# Shaping a minibinder for an ACT domain protein

A phenylalanine sits in a loop of the target, just ahead of a strand whose backbone is open to pairing. Beside that strand runs a helix with a largely nonpolar face. The target is an ACT domain-containing protein from Chloroflexota, possibly represented here by a single domain, and the binder is a 64-residue minibinder. Every structure and binding outcome here is a computational prediction, and none comes from an assay.

Target: MPKQLINLMSKGIVMAQTVDEAFSQMSLYSDEVLYVLIKLPANAVMAAAGVVAEWREAFCCLIIDKDEVTLLLPERAFETFAERLPGHLVAKVRYRLITFDIPLDLSMIGFMARVSSALAEANVSILPYAAYTRDHIFVHADAFDAAWTTLQQLQNI

Starting binder: SEEERFSFAEVVFLLAELAQELQKDNNAPFIIAVDPAHKDETYTPEEVERILERFRRQFEAASQ

The binder lays its first helix against the target's Val45, Met46, Ala49, Val52 and Ala53. Its strand, Phe30 to Val34, forms backbone hydrogen bonds with the target's Ile64, Leu62 and Cys60. The next loop passes that phenylalanine, the target's Phe59, and reaches the target's Arg56.

Each variant is made from the template, the best design so far, and compared with it. Its mutations, all in the binder, carry forward only if it becomes the new template.

## The helix face and the paired strand

What does V12I/A33M do to the starting binder?

Prediction: It is expected to bind more tightly and becomes the template. In the binder's helix, Ile12 meets the same target residues as valine did: Ala49, Val52 and Ala53. On the binder's strand, Ala33 reached only the target's Phe59, whereas Met33 extends to Cys61, His136 and Phe138 too. A long, flexible, nonpolar side chain plausibly fills unused space there, though the mutations share the credit.

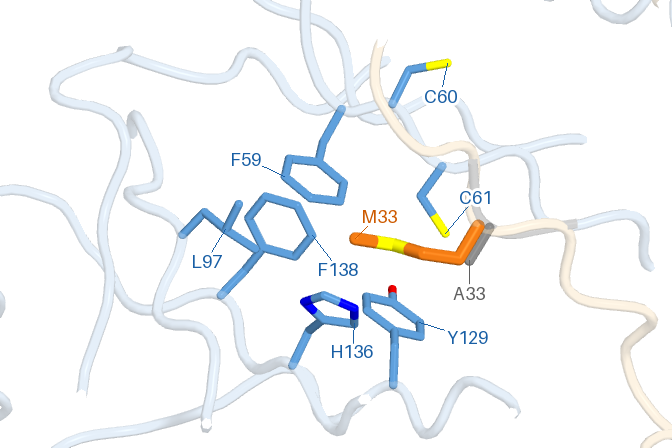
A33M near the target's Phe59, Cys61, His136 and Phe138, with the old side chain gray, the new one orange and target residues blue. The close-ups each come from a single predicted structure, whose polar contacts are dashed; some don't hold up in repeat predictions, and the text doesn't count them.

How does F8D/Q20A/N27D/K39E fare?

Prediction: It is expected to hurt badly, and no reliable pose emerges. In the template, the binder's Phe8 and Lys39 both lean on the target's Arg56, and its Gln20 covers the target's Val45. Introducing three acids and trimming Gln20 may sacrifice too much contact surface.

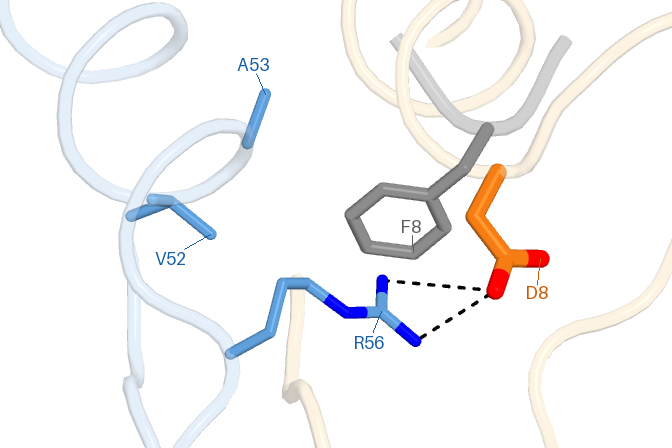
F8D beside the target's Val52, Ala53 and Arg56.

What follows from A16G/E17Q/F30W/I32V?

Prediction: Binding is modelled as far weaker, with the binder's placement uncertain. The template's Ala16 and Glu17 rest on the target's Met46, while its Phe30 and Ile32 lie against the target's Ile64 and Leu62. Glycine can loosen a helix, and resizing both strand residues may spoil their fit.

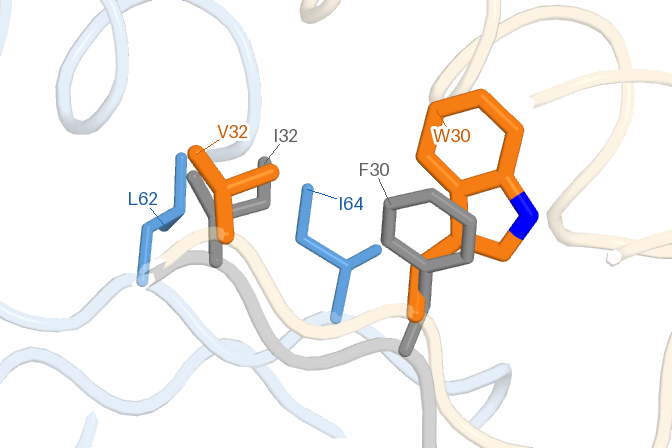
I32V and F30W opposite the target's Leu62 and Ile64.

What is the effect of A16G/M33T/P36A/K39E?

Prediction: This variant is expected to bind much more weakly. The binder's Gly16 only grazes the target's Val45 and Met46. Its Thr33 keeps the target's Phe59 but falls short of Cys61, His136 and Phe138. In the binder's loop, Ala36 lets go of the target's Phe59, and Glu39 loses the backbone hydrogen bond to the target's Arg56. The losses probably add up.

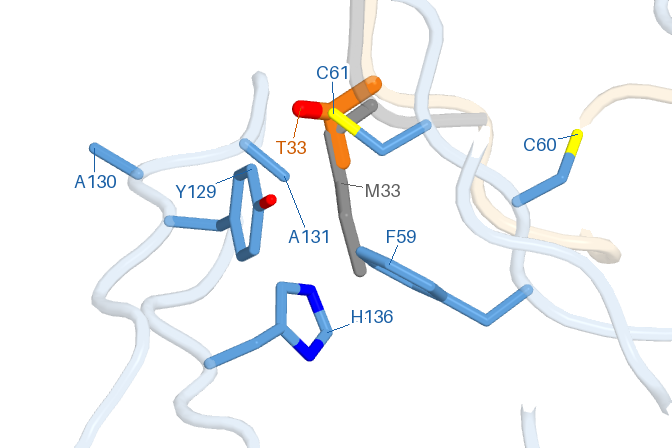
M33T among the target's Phe59, Cys61, Tyr129 and His136.

## The loops flanking the strand

How does K24S/K39N compare with the template?

Prediction: It is expected to hurt substantially. The binder's Ser24 gives up a faint contact with the target's Lys66, but Asn39 holds on to the target's Arg56 and adds a hydrogen bond to its backbone. Elsewhere, the binder's Met33 trades the target's Phe138 for Tyr129, which the binder's Ile31 loses. These small shifts do not explain so large a drop.

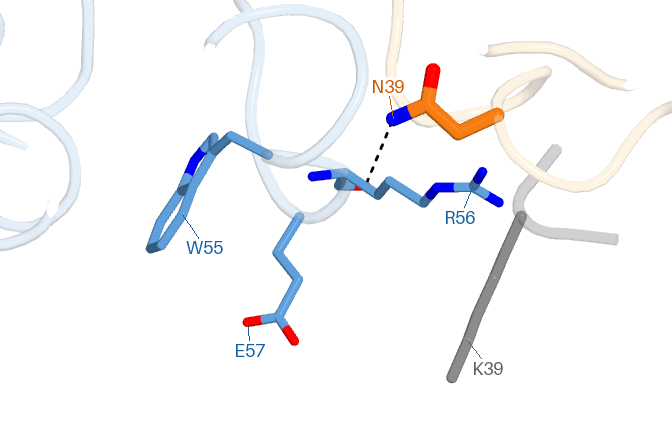
K39N near the target's Trp55, Arg56 and Glu57, with the old binder laid onto the new pose.

What happens with P29Q/R54K?

Prediction: The pair is expected to weaken binding sharply. The binder's Gln29 gains contact with the target's Lys3 and Ile63, and Lys54, in the second helix, stays against the target's Tyr132. However, the binder's Phe8, Phe30 and Met33 lose their packing against the target's Ala53, Ile64 and Phe138, respectively. The rigid proline may have helped position the strand that follows it.

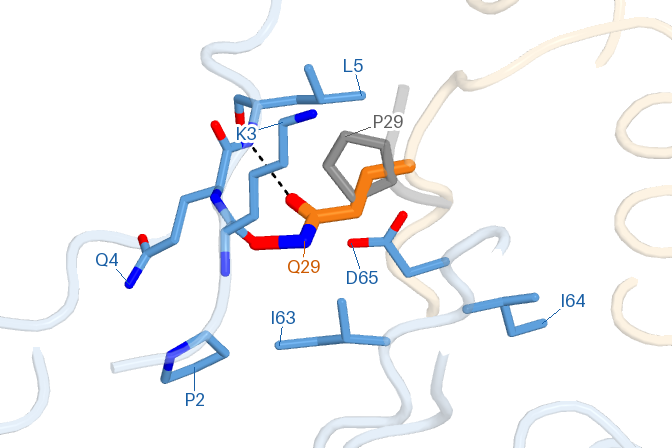
P29Q near the target's Lys3, Ile63, Ile64 and Asp65.

Where does F8W/P36V/K39Q/E41Y lead?

Prediction: Much weaker binding is expected, and the model settles on no dependable arrangement. The template's Phe8, Pro36 and Lys39 gather around the target's loop from Arg56 to Phe59, while its Glu41 makes no lasting contact. A larger ring and the loss of proline could both disturb this corner.

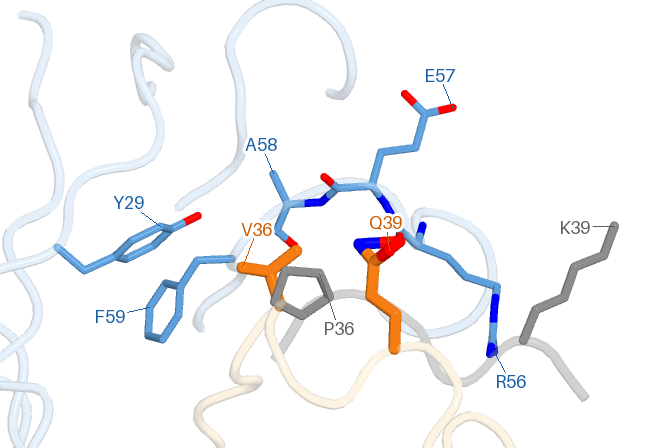
P36V and K39Q along the target's Arg56, Glu57, Ala58 and Phe59.

What does F8V/E17T/A37S/K39R change?

Prediction: It is expected to bind more weakly. The binder's Arg39 adds hydrogen bonds to the backbone of the target's Val52, Ala53 and Trp55. Meanwhile, its Val8 no longer reaches the target's Ala53 or Arg56, Thr17 only skims the target's Met46, and Ser37 stays out of contact. The new bonds apparently fail to repay the lost packing.

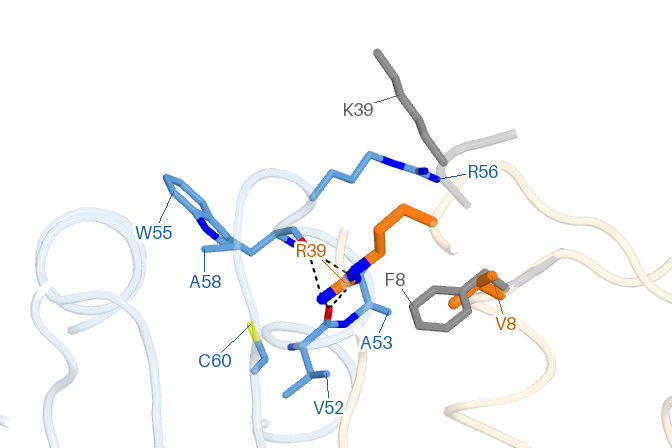
K39R and F8V near the target's Val52, Ala53, Trp55 and Arg56, with the old binder laid onto the new pose.

How does I12Q/A37S/K39F/R54Y turn out?

Prediction: It is expected to hurt greatly, and it yields no trustworthy complex. The template's Ile12 sits on the target's Ala49, Val52 and Ala53, nonpolar side chains that offer glutamine's amide no partner. That mismatch is one possible cause, alongside the aromatic replacements for the binder's Lys39 and Arg54.

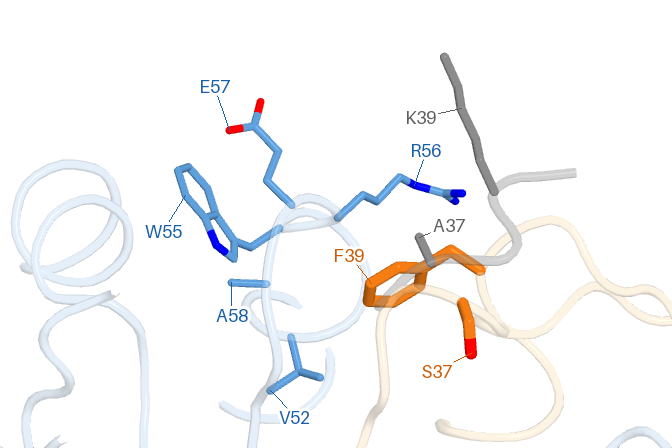
K39F and A37S near the target's Trp55, Arg56, Glu57 and Ala58.

## Side chains along the strand and first helix

What comes of I32V/A37L?

Prediction: Binding is expected to weaken. The binder's Val32 retains the backbone hydrogen bond with the target's Leu62 but no longer nestles against that residue, and Leu37 finds no steady partner. Isoleucine's extra carbon seems useful, which suggests that strand pairing needs support from the side chains.

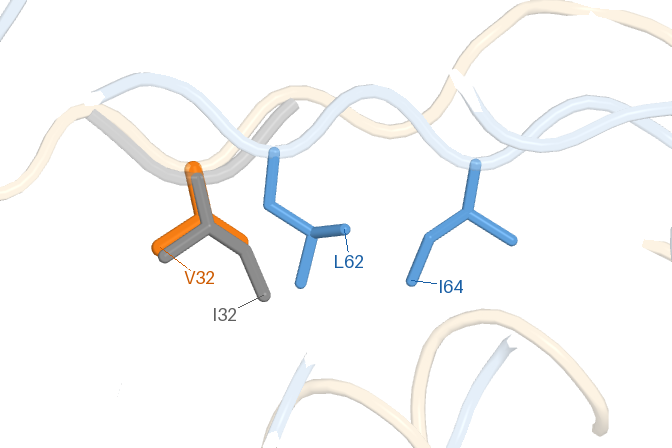
I32V opposite the target's Leu62 and Ile64.

What does F13Y/E41L do?

Prediction: Binding is expected to stay about the same, so the template stands. The binder's Tyr13 lies over the target's Ala49 and Gly50 just as phenylalanine did, and position 41 remains out of contact. The added hydroxyl appears to be tolerated without contributing anything.

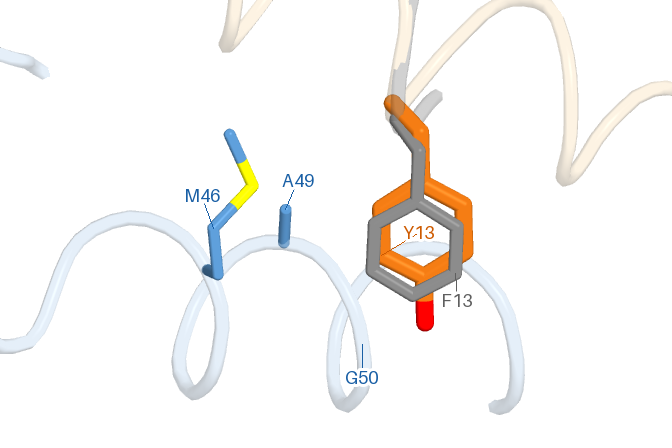
F13Y over the target's Met46, Ala49 and Gly50.

How does the binder respond to I12G/Q23N/M33F/P36R?

Prediction: It is expected to bind far more weakly and cannot be placed with confidence. Glycine removes the binder's side chain facing the target's Ala49, Val52 and Ala53. The template's Gln23 hydrogen-bonds to the backbone of the target's Ile64, its Met33 reaches the target's Phe138, and its Pro36 rests on the target's Phe59. With all these positions changed, no single cause stands out.

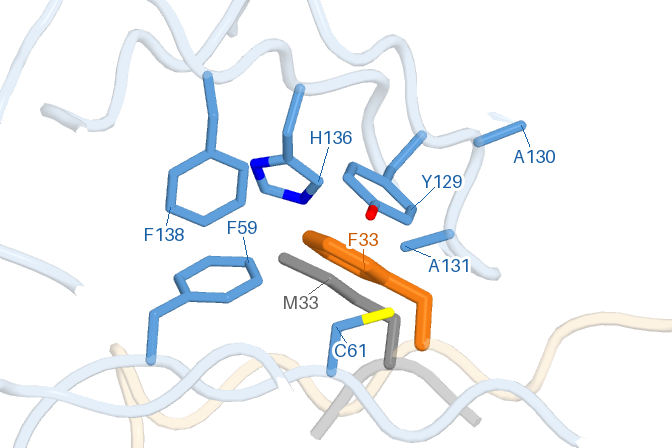
M33F among the target's Phe59, Cys61, His136 and Phe138.

What about F13Y/A19E/Q23E/M33F?

Prediction: A large loss of affinity is expected, with no convincing pose. Tyr13 was tolerated earlier in the binder, so suspicion falls on the others. Glu19 puts a charge where the binder's alanine met the target's nonpolar Ile64, and Glu23 lacks glutamine's hydrogen-bond donor. A rigid ring at binder position 33 may also fit less readily than methionine.

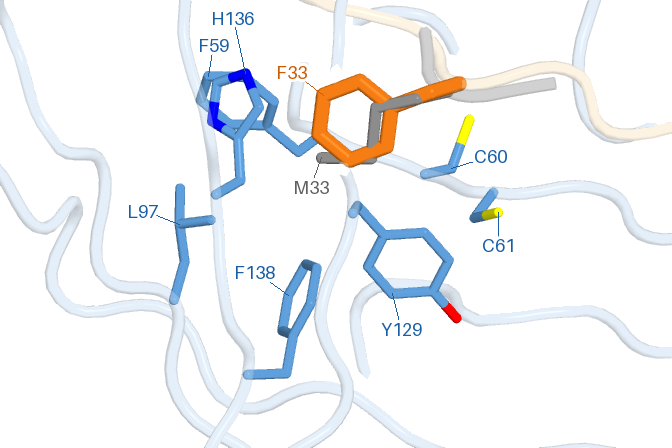
M33F near the target's Phe59, Cys61, Leu97, Tyr129 and Phe138.

What is the outcome of F13L/A28Q/H38F/R54E?

Prediction: The set is expected to hurt severely. The binder's Leu13 trades the target's Gly50 for Met46, while its Phe8 and Ile12 lose the target's Ala53 and Ala49, respectively. The binder's Gln28 and Phe38 offer little or no contact, and Glu54 still meets the target's Tyr132. The first helix may be seated less well, though the responsible mutation is unclear.

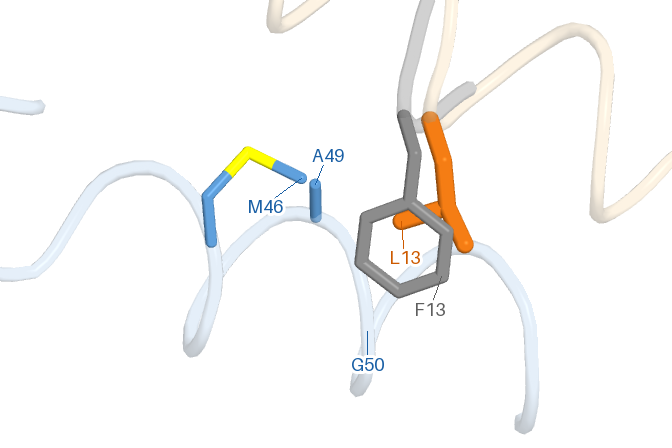
F13L over the target's Met46, Ala49 and Gly50.

## Where the first helix meets the strand

What results from F13E/A19G/Q23T/D35P?

Prediction: This variant is expected to bind more tightly and becomes the template. The binder's Glu13 contacts the target's Met46 instead of Ala49 and Gly50, and Gly19 only brushes the target's Ile64. Its Thr23 gives up the hydrogen bond to Ile64 and rests against the target's Asp65. Its Pro35 keeps the target's Phe59, while its Arg54 leaves the target's Tyr132. The contacts do not explain the gain. Proline might stiffen the loop, but no variant tests it alone.

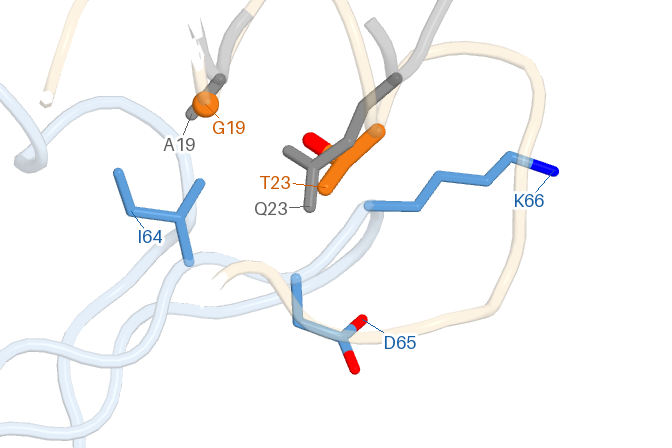
Q23T and A19G beside the target's Ile64, Asp65 and Lys66.

How does E13L/T23D/F30A/Q58E perform?

Prediction: Far weaker binding is expected. The binder's Leu13 adds the target's Ala49, and Asp23 hydrogen-bonds to the backbone of the target's Lys66, but it also brings a negative charge close to the target's Asp65. The binder's Ala30 keeps its backbone pairing but no longer covers the target's Ile64, and its Glu58 loses the target's Tyr132. Repulsion and lost packing probably outweigh the additions.

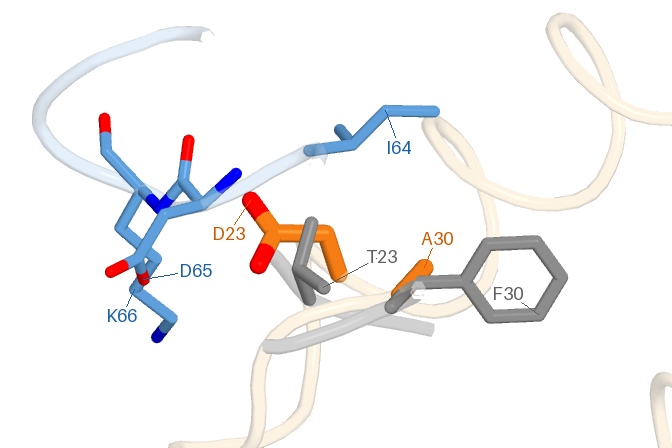
T23D and F30A beside the target's Ile64, Asp65 and Lys66.

What does Q20M/M33R/V34M/P36V bring?

Prediction: It is expected to hurt a great deal, leaving the pose unresolved. The template's Met33 lies among the target's Phe59, Cys61, Ala130, His136 and Phe138, a mostly nonpolar setting where arginine's charge could be costly. The other mutations alter binder residues that meet the target's Val45, Val52 and Phe59, so they may share the blame.

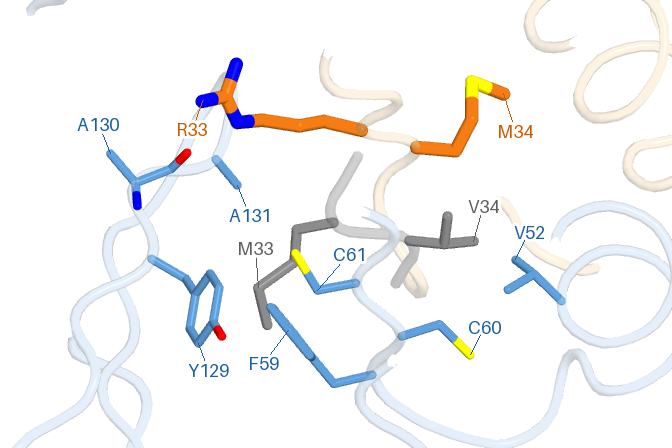
M33R and V34M near the target's Val52, Phe59, Cys61 and Ala130.

How does T23R/F30I/P35E/A37F compare?

Prediction: It is expected to bind much more weakly, with no credible placement. Arg23 in the binder could in principle pair with the target's Asp65, but the target's Lys66 is next door. The variant also removes the binder's ring over the target's Ile64 and its proline against the target's Phe59, and enlarges Ala37, whose backbone bonds with the target's Arg56. Their effects cannot be separated.

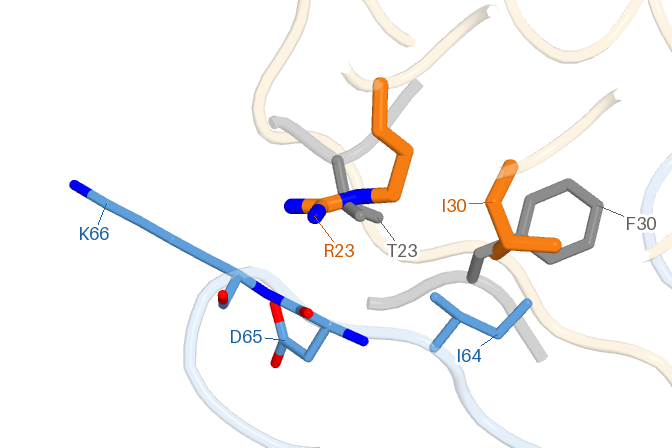
T23R and F30I beside the target's Ile64, Asp65 and Lys66.

What happens with A28I/I31F/V34F/K39E?

Prediction: A steep drop in affinity is expected. The binder's Ile28 stays peripheral, Phe31 keeps the target's Ile63 and Tyr129, and Phe34 adds packing against the target's Cys60. The evident loss is at the binder's Glu39, which again gives up the backbone hydrogen bond to the target's Arg56. The larger rings might also strain the fit, though the contacts do not show it.

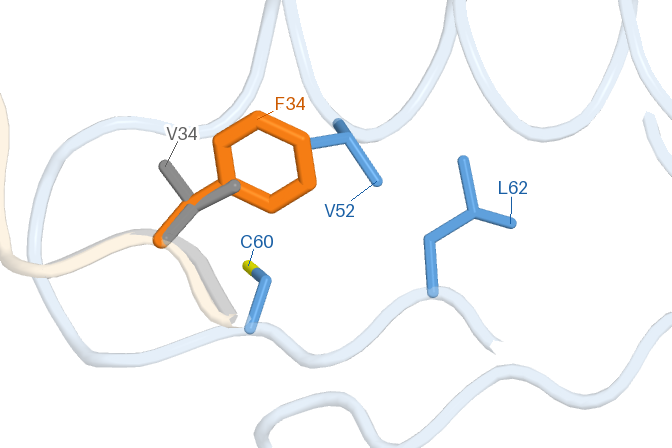
V34F near the target's Val52, Cys60 and Leu62.

## The whole interface

The best design carries V12I/F13E/A19G/Q23T/A33M/D35P. It is predicted to bind far more tightly than the starting binder, and its interface is modelled with confidence.

Final binder: SEEERFSFAEVIELLAELGQELTKDNNAPFIIMVPPAHKDETYTPEEVERILERFRRQFEAASQ

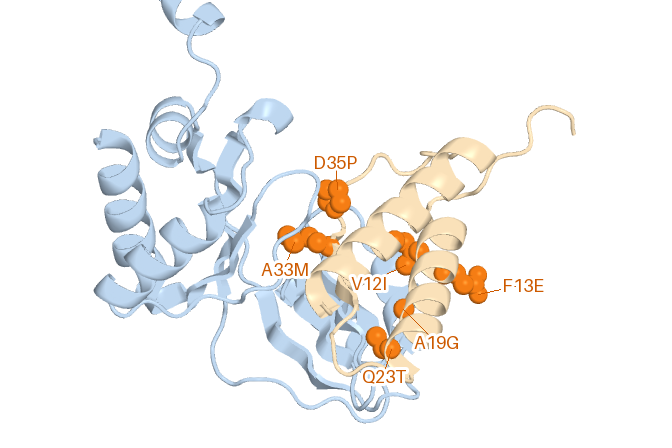
The final complex, with the target pale blue, the binder pale orange and side chains that differ from the start shown as orange spheres.

The predictions favor a binder strand paired with the target's Cys60, Leu62 and Ile64 and backed by nonpolar side chains: Phe30, Ile31, Ile32 and Val34. At binder position 33 they favor long, flexible methionine, which reaches past the target's Phe59 to His136 and Phe138.

On the binder's helix, they favor Phe8 and Ile12 against the target's Ala53, with small Ala16 against Met46. Binder position 13 is more permissive, accepting an aromatic ring or, in combination with other mutations, glutamate. In the binder's loop, Pro35 and Pro36 rest on the target's Phe59, and Lys39 holds the target's Arg56. Every variant replacing that lysine is predicted to bind more weakly.

Because mutations come in groups, the cautions are inferences. The predictions favor keeping charges off the nonpolar patches, keeping acids at binder position 23 away from the target's Asp65, and avoiding shorter side chains at binder positions 8, 12, 30, 32 and 33. An extra hydrogen bond does not appear to make up for lost packing.